Researcher: An arginine on a target loop faces both an acidic and a basic side chain of our nanobody. The target is a DUF3553 domain-containing protein from Crateriforma.

Target sequence: MNSHVAPRHFSVGDRLVDPERPKWGTGVVVRDSSAARSPTVGQRLDVEWEHRGLTTVLTATRNLKPLDA

Starting nanobody: QVQLVESGGGSVQAGGSLRLSCAASGSISSFALMGWYRQAPGKQRELVAAILSNGNTRYADFVKGRFTISRDNAKNTVYLQMNSLKPEDTAVYYCKAEKEGWGSDLGYKEYWGQGTQVTVSS

Folding the sequences together gives this model.
Amino acid sequence: MNSHVAPRHFSVGDRLVDPERPKWGTGVVVRDSSAARSPTVGQRLDVEWEHRGLTTVLTATRNLKPLDA
Amino acid sequence: QVQLVESGGGSVQAGGSLRLSCAASGSISSFALMGWYRQAPGKQRELVAAILSNGNTRYADFVKGRFTISRDNAKNTVYLQMNSLKPEDTAVYYCKAEKEGWGSDLGYKEYWGQGTQVTVSS
Repeated sequence: MNSHVAPRHFSVGDRLVDPERPKWGTGVVVRDSSAARSPTVGQRLDVEWEHRGLTTVLTATRNLKPLDA
Repeated sequence: QVQLVESGGGSVQAGGSLRLSCAASGSISSFALMGWYRQAPGKQRELVAAILSNGNTRYADFVKGRFTISRDNAKNTVYLQMNSLKPEDTAVYYCKAEKEGWGSDLGYKEYWGQGTQVTVSS
């Protein structure tokens, strides 16, 4: 339960999916707004989704998967 | 509009314990992350602990197992149990909540409490 696994890191331009939200389709990272965040709590990313539009997501709370890895 | 109200701060001798509480007013069901930060005089605000919506916890390295963050879903309240307190833990402790979303200004939101003073004397 008490995991020390760091959240997966993403860069601007990366393509990704959220397996818990398959209806959103493919997302593209358009901004990383994490500059003041501790890496302990992961990244704050602006992601443009095919079927949802722009969202701000926290990588620590989402099991985001790279699409082209 | 969400307000966060901290309580439980105070003065304690080194080695002592305190439990901080952060109660949210309004709807809290959409928060992705809640956590505690602290700021000592002349220092930058720093993360202490966070609890994610899935229940997973994260701690700053300086915590070293001394603090435990938890959440009472029924009360929309987050706690920080602080054990083995040291004078260097003296700071104002702030509750933070983060909310995911979509759309430009309807997306990410963050909320801060007013802070509660913790003073640890040797």

Modeller: Every structure here is modelled, and every binding outcome is a prediction drawn from those models, not a measurement. Numbering is sequential along each chain, with no antibody scheme. Each step is compared with the template, the best design so far.

Researcher: What does A32->Q do in the binder's CDR1?

Modeller: Computed binding stays about level, so the template stands. A32 rests against target T61. The glutamine cannot be placed reliably, leaving its contacts unknown.

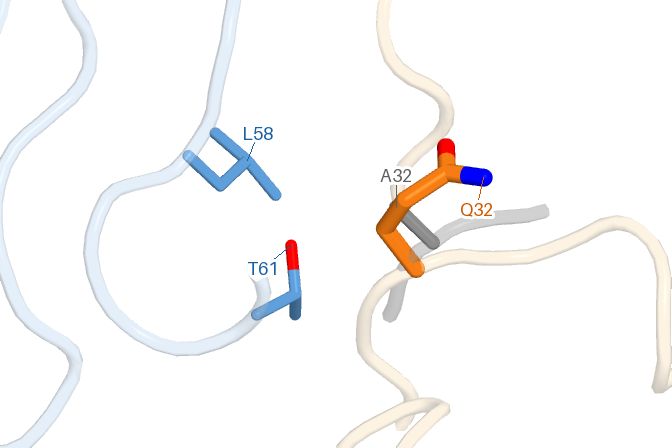
A32->Q near target L58 and T61, with the old side chain gray, the new one orange and target residues blue. Only one of the repeated predictions is pictured each time, with dashes for its possible hydrogen bonds; only those that persist from model to model count as bonds in the text.

Researcher: And A32->L with R58->Y in CDR2?

Modeller: That pair ranks worse. In the template, binder A32 touches target T61 and binder R58 touches target T40. The variant's pose is uncertain, and neither swap can be blamed alone.

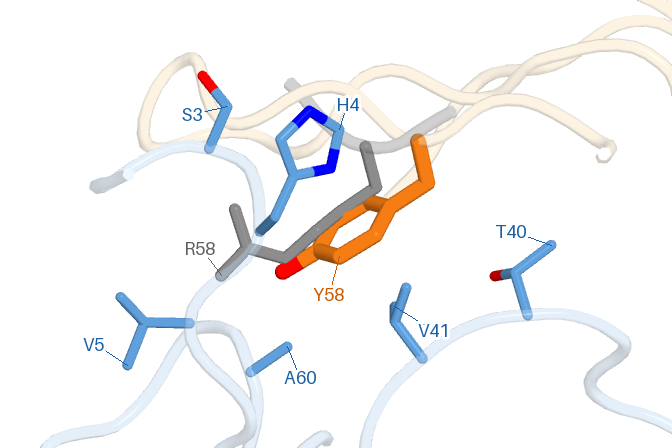
R58->Y with target S3, H4, V5, T40, V41 and A60.

Researcher: In CDR3, what about W102->Y plus Y108->F?

Modeller: They are predicted to be harmless, but are not kept. W102 lies against target R52 and T55, while Y108 contacts target R44, T56 and L58 and hydrogen-bonds to R44. Phenylalanine lacks the hydroxyl, so that bond may be dispensable here, though no dependable pose confirms it.

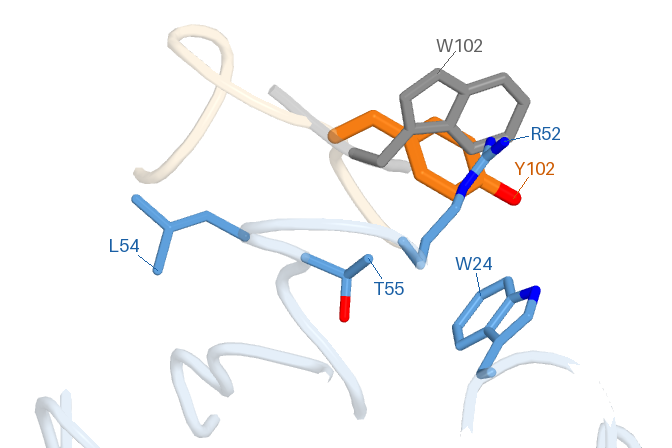
W102->Y with target W24, R52, L54 and T55.

Researcher: How does W102->Y fare alone?

Modeller: It ranks about the same, and the template stays. The tyrosine leaves target R52 and T55 to lean on target W24 and hydrogen-bond to target R62, plausibly an even trade.

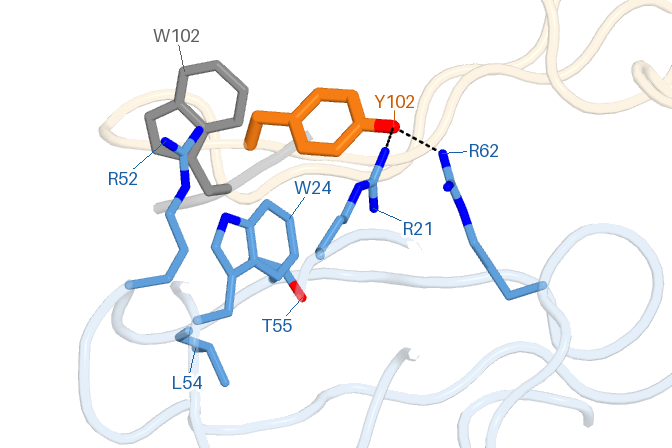
W102->Y among target R21, W24, R52, L54, T55 and R62.

Researcher: What about L33->D in CDR1 with L52->T in CDR2?

Modeller: Computed binding goes down. Binder L33 covers target V41, and binder L52 meets the target's helical A60 and T61. A charge beside valine could be costly, but the swaps come together and their geometry is unresolved.

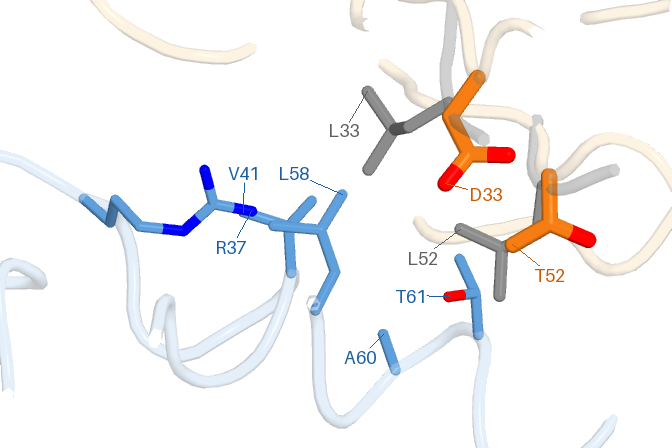
L33->D and L52->T laid onto the template's pose, near target V41, A60 and T61.

Researcher: And L52->Q with G103->E in CDR3?

Modeller: The combination is expected to hurt. It alters both the leucine against target A60 and T61 and a glycine whose backbone hydrogen-bonds to that of target L54. Without a trustworthy pose, either could be responsible.

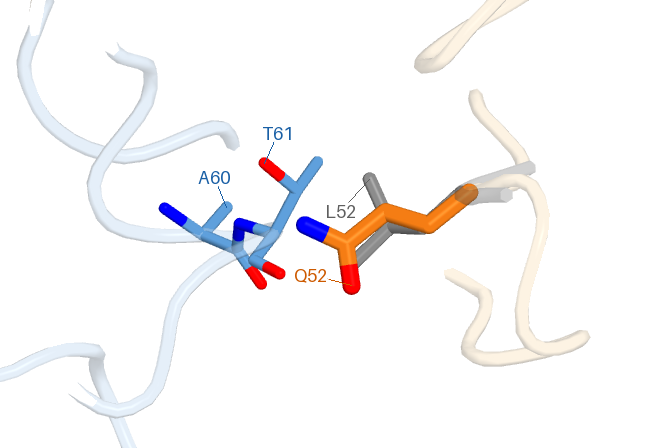
L52->Q laid onto the template's pose beside target A60 and T61.

Researcher: What happens with W102->S?

Modeller: Predicted binding hardly moves, and tryptophan stays. Serine's placement is unclear, but it is far smaller, suggesting that the ring's contacts with target R52 and T55 contribute little.

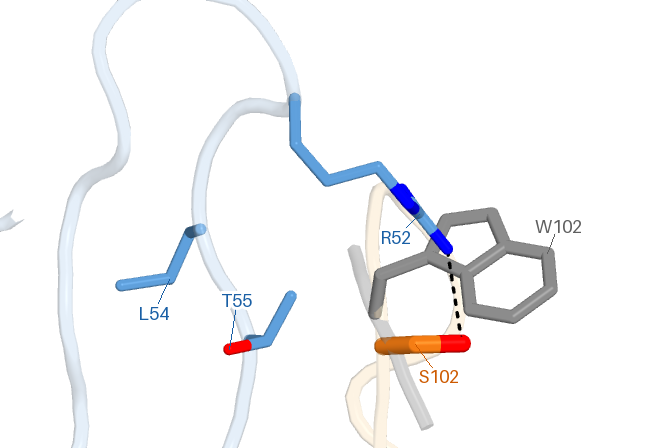
W102->S beside target R52, L54 and T55.

Researcher: And L52->W?

Modeller: This swap is predicted to be harmful. The space leucine occupies by target A60 and T61 may be too tight for tryptophan, although the variant has no settled pose to show it.

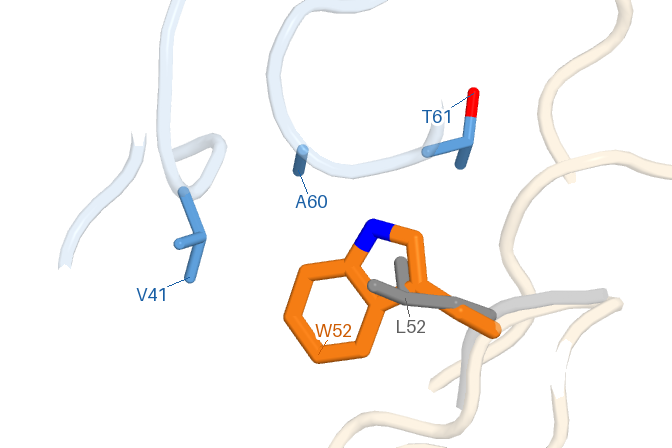
L52->W with target V41, A60 and T61.

Researcher: What does L106->N do in CDR3?

Modeller: Computed binding goes up sharply, and this becomes the template. The leucine has no consistent target contact, whereas asparagine sits against L54 on a target strand. A polar residue may also suit this loop better; the new contact alone hardly explains so large a gain.

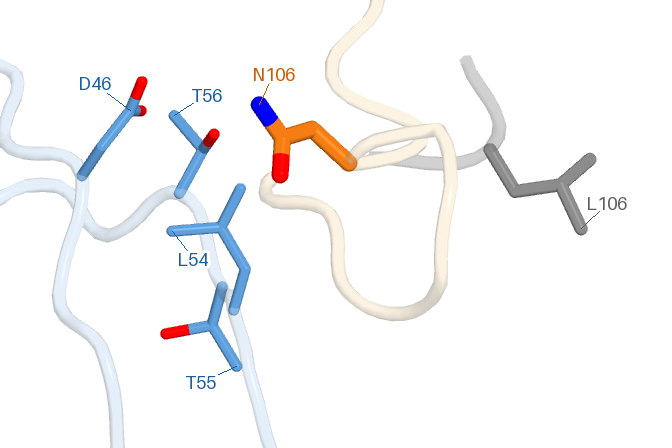
L106->N near target D46, L54, T55 and T56, with the old binder laid onto the new pose.

Researcher: From there, N106->T with Y108->W?

Modeller: That ranks far worse. In the template, N106 touches target L54, and Y108 lies on target R44 and T56, hydrogen-bonding to R44. Threonine's branching or tryptophan's bulk might disturb this arrangement, but the new contacts are unknown.

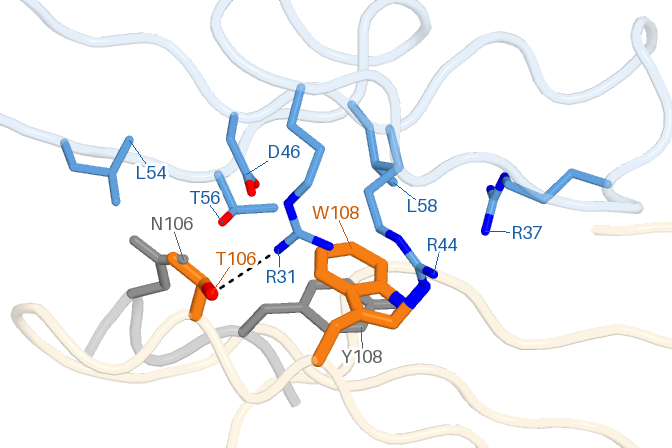
N106->T and Y108->W with target R44, D46, L54, T56 and L58.

Researcher: Suppose A32->Q and L52->T come together?

Modeller: They are expected to help, and both enter the template. A32 only grazes target L58 and T61, while Q32 settles against T61. Binder T52 keeps leucine's contact with target T61 but not A60, and binder L33 gains target L58. Polar side chains may suit that threonine's surroundings, though neither swap is isolated on this template.

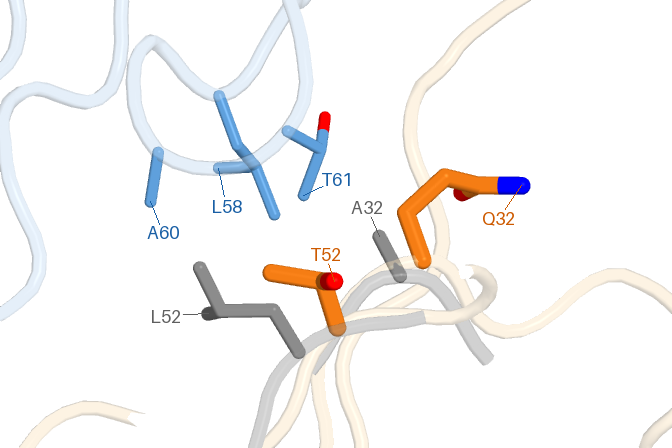
A32->Q and L52->T around target L58, A60 and T61.

Researcher: What about G101->P in CDR3?

Modeller: Computed binding falls steeply. G101 shares a backbone hydrogen bond with T56 on a target strand. Proline has no amide hydrogen and restricts the backbone, so it may break that pairing; its own pose is uncertain.

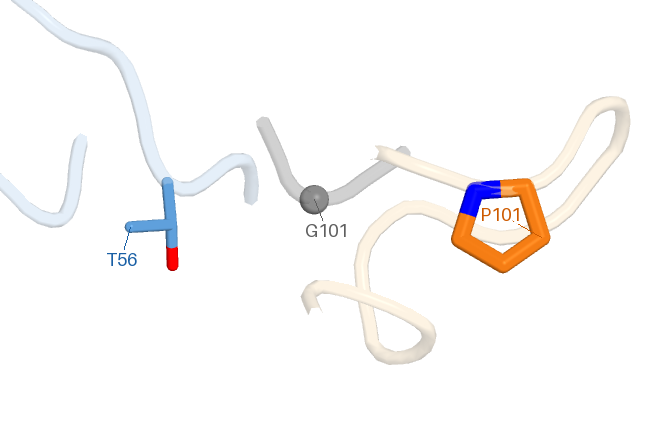
G101->P laid onto the template's pose beside target T56.

Researcher: And G107->P in the same loop?

Modeller: It ranks better and is carried forward. Neither residue steadily touches the target, though binder R58 gains a hydrogen bond to the backbone of target V5. Proline may stiffen CDR3 in a useful shape, which the contacts cannot establish.

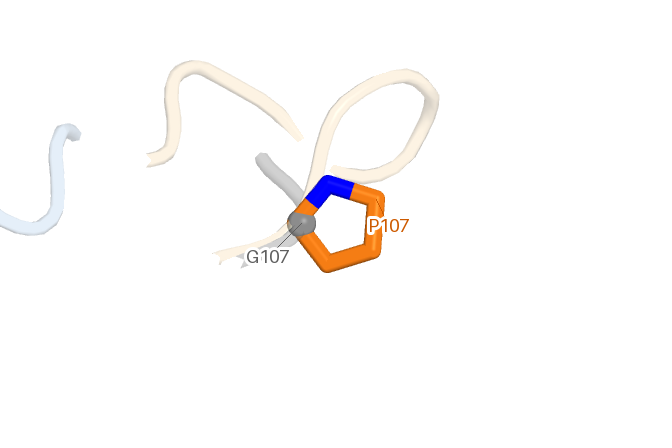
G107->P, with no target residue close enough to draw.

Researcher: How do E100->Y and W102->L fare together in CDR3?

Modeller: They are predicted to be very harmful. E100 rests on target V57 and L58, hydrogen-bonds to target T61 and the L58 backbone, and forms a salt bridge with target R62. W102 touches only target R52. Since position 102 tolerates other swaps, losing the glutamate is the likelier cause, but no reliable pose or single swap confirms that.

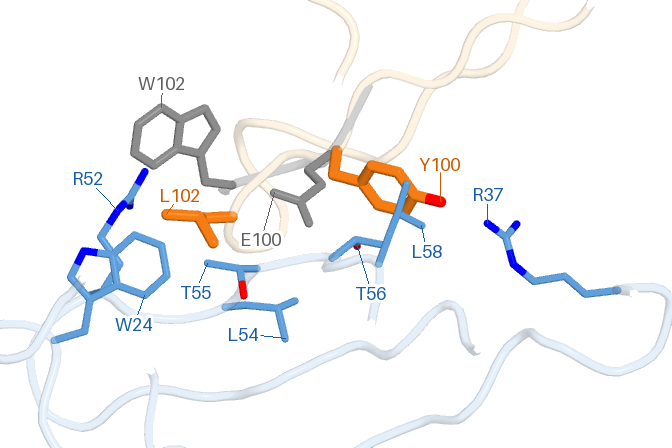
E100->Y and W102->L laid onto the template's pose, near target R52, T55, T56 and L58.

Researcher: What about Y59->R in CDR2?

Modeller: The ranking is essentially unchanged, so tyrosine stays. Y59 brushes target H4 and T40, and arginine brushes only T40. Binder R58 loses its bond to target V5, suggesting that bond matters little.

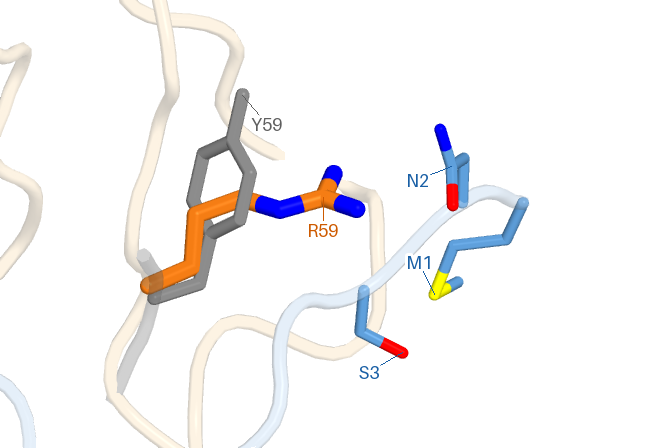
Y59->R near target M1, N2 and S3.

Researcher: And G101->A?

Modeller: It is expected to hurt badly. Alanine keeps the backbone bond to target T56 and also presses against that residue. Elsewhere, the binder's framework L47 loses target S38 and T40, while binder Y37 and K96 reach target P39. Even a methyl group seems to shift how the binder sits.

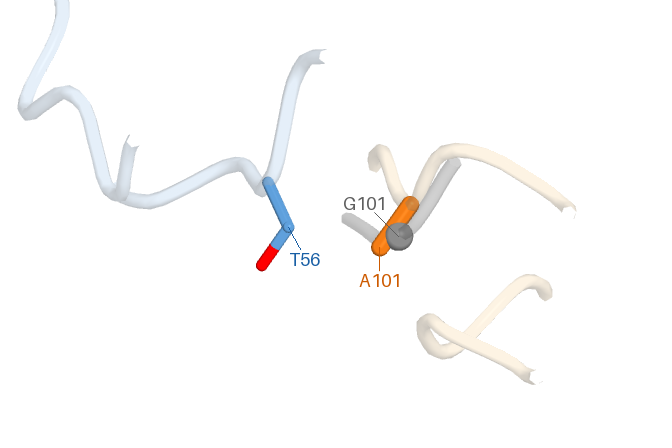
G101->A beside target T56.

Researcher: What does G101->L give?

Modeller: It ranks far worse. Leucine cannot be placed with confidence, but together with proline and alanine it suggests that the close approach to target T56 needs glycine's small size or backbone freedom.

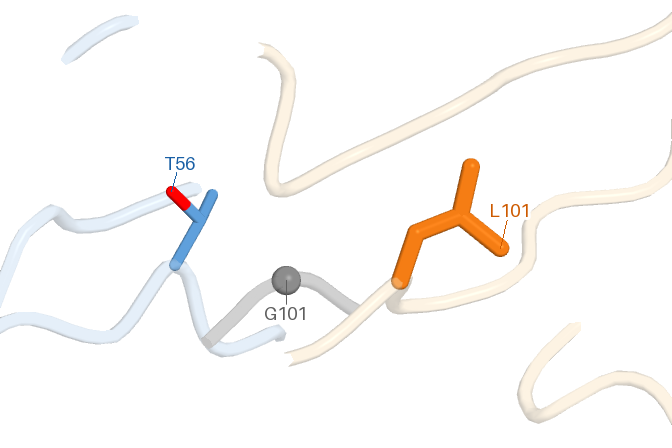
G101->L laid onto the template's pose beside target T56.

Researcher: Which design is best overall?

Modeller: The one carrying A32->Q, L52->T, L106->N and G107->P. It ranks far better than the start, and its interface is predicted with confidence.

Final sequence: QVQLVESGGGSVQAGGSLRLSCAASGSISSFQLMGWYRQAPGKQRELVAAITSNGNTRYADFVKGRFTISRDNAKNTVYLQMNSLKPEDTAVYYCKAEKEGWGSDNPYKEYWGQGTQVTVSS

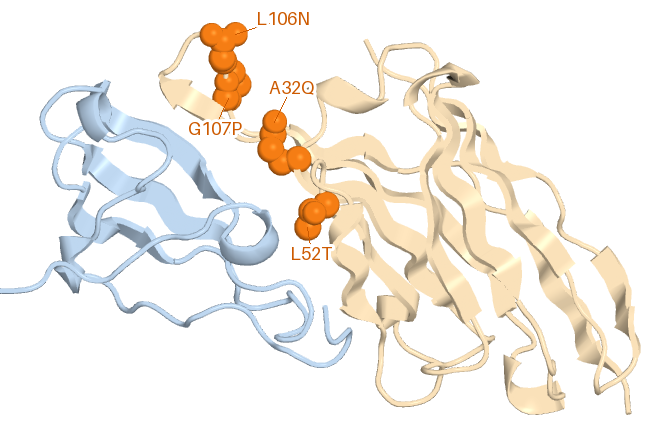
The final complex, with the target pale blue, the binder pale orange and side chains that differ from the start as orange spheres.

Researcher: So what does this target want from a binder?

Modeller: The predictions favor a CDR3 that runs along the target's strand, with binder G101 and G103 pairing backbone to backbone with target T56 and L54. Acidic side chains meet the surrounding arginines: binder E98, E100 and E110 form salt bridges with target R37, R62 and R44, respectively, and binder Y108 also bonds to R44. Hydrophobic binder L33 and L47 cover target V41. Several of these roles rest on modelled contacts alone.

The predictions also favor asparagine at binder 106, although its contact with target L54 does not persist in the final model, proline at 107, and the polar pair Q32 and T52 against target T61. Binder positions 102 and 59 look tolerant. Avoid replacing G101 or putting tryptophan at binder 52. On the weaker evidence of paired swaps, be wary of losing E100, charging position 33 or 103, or combining threonine at 106 with tryptophan at 108.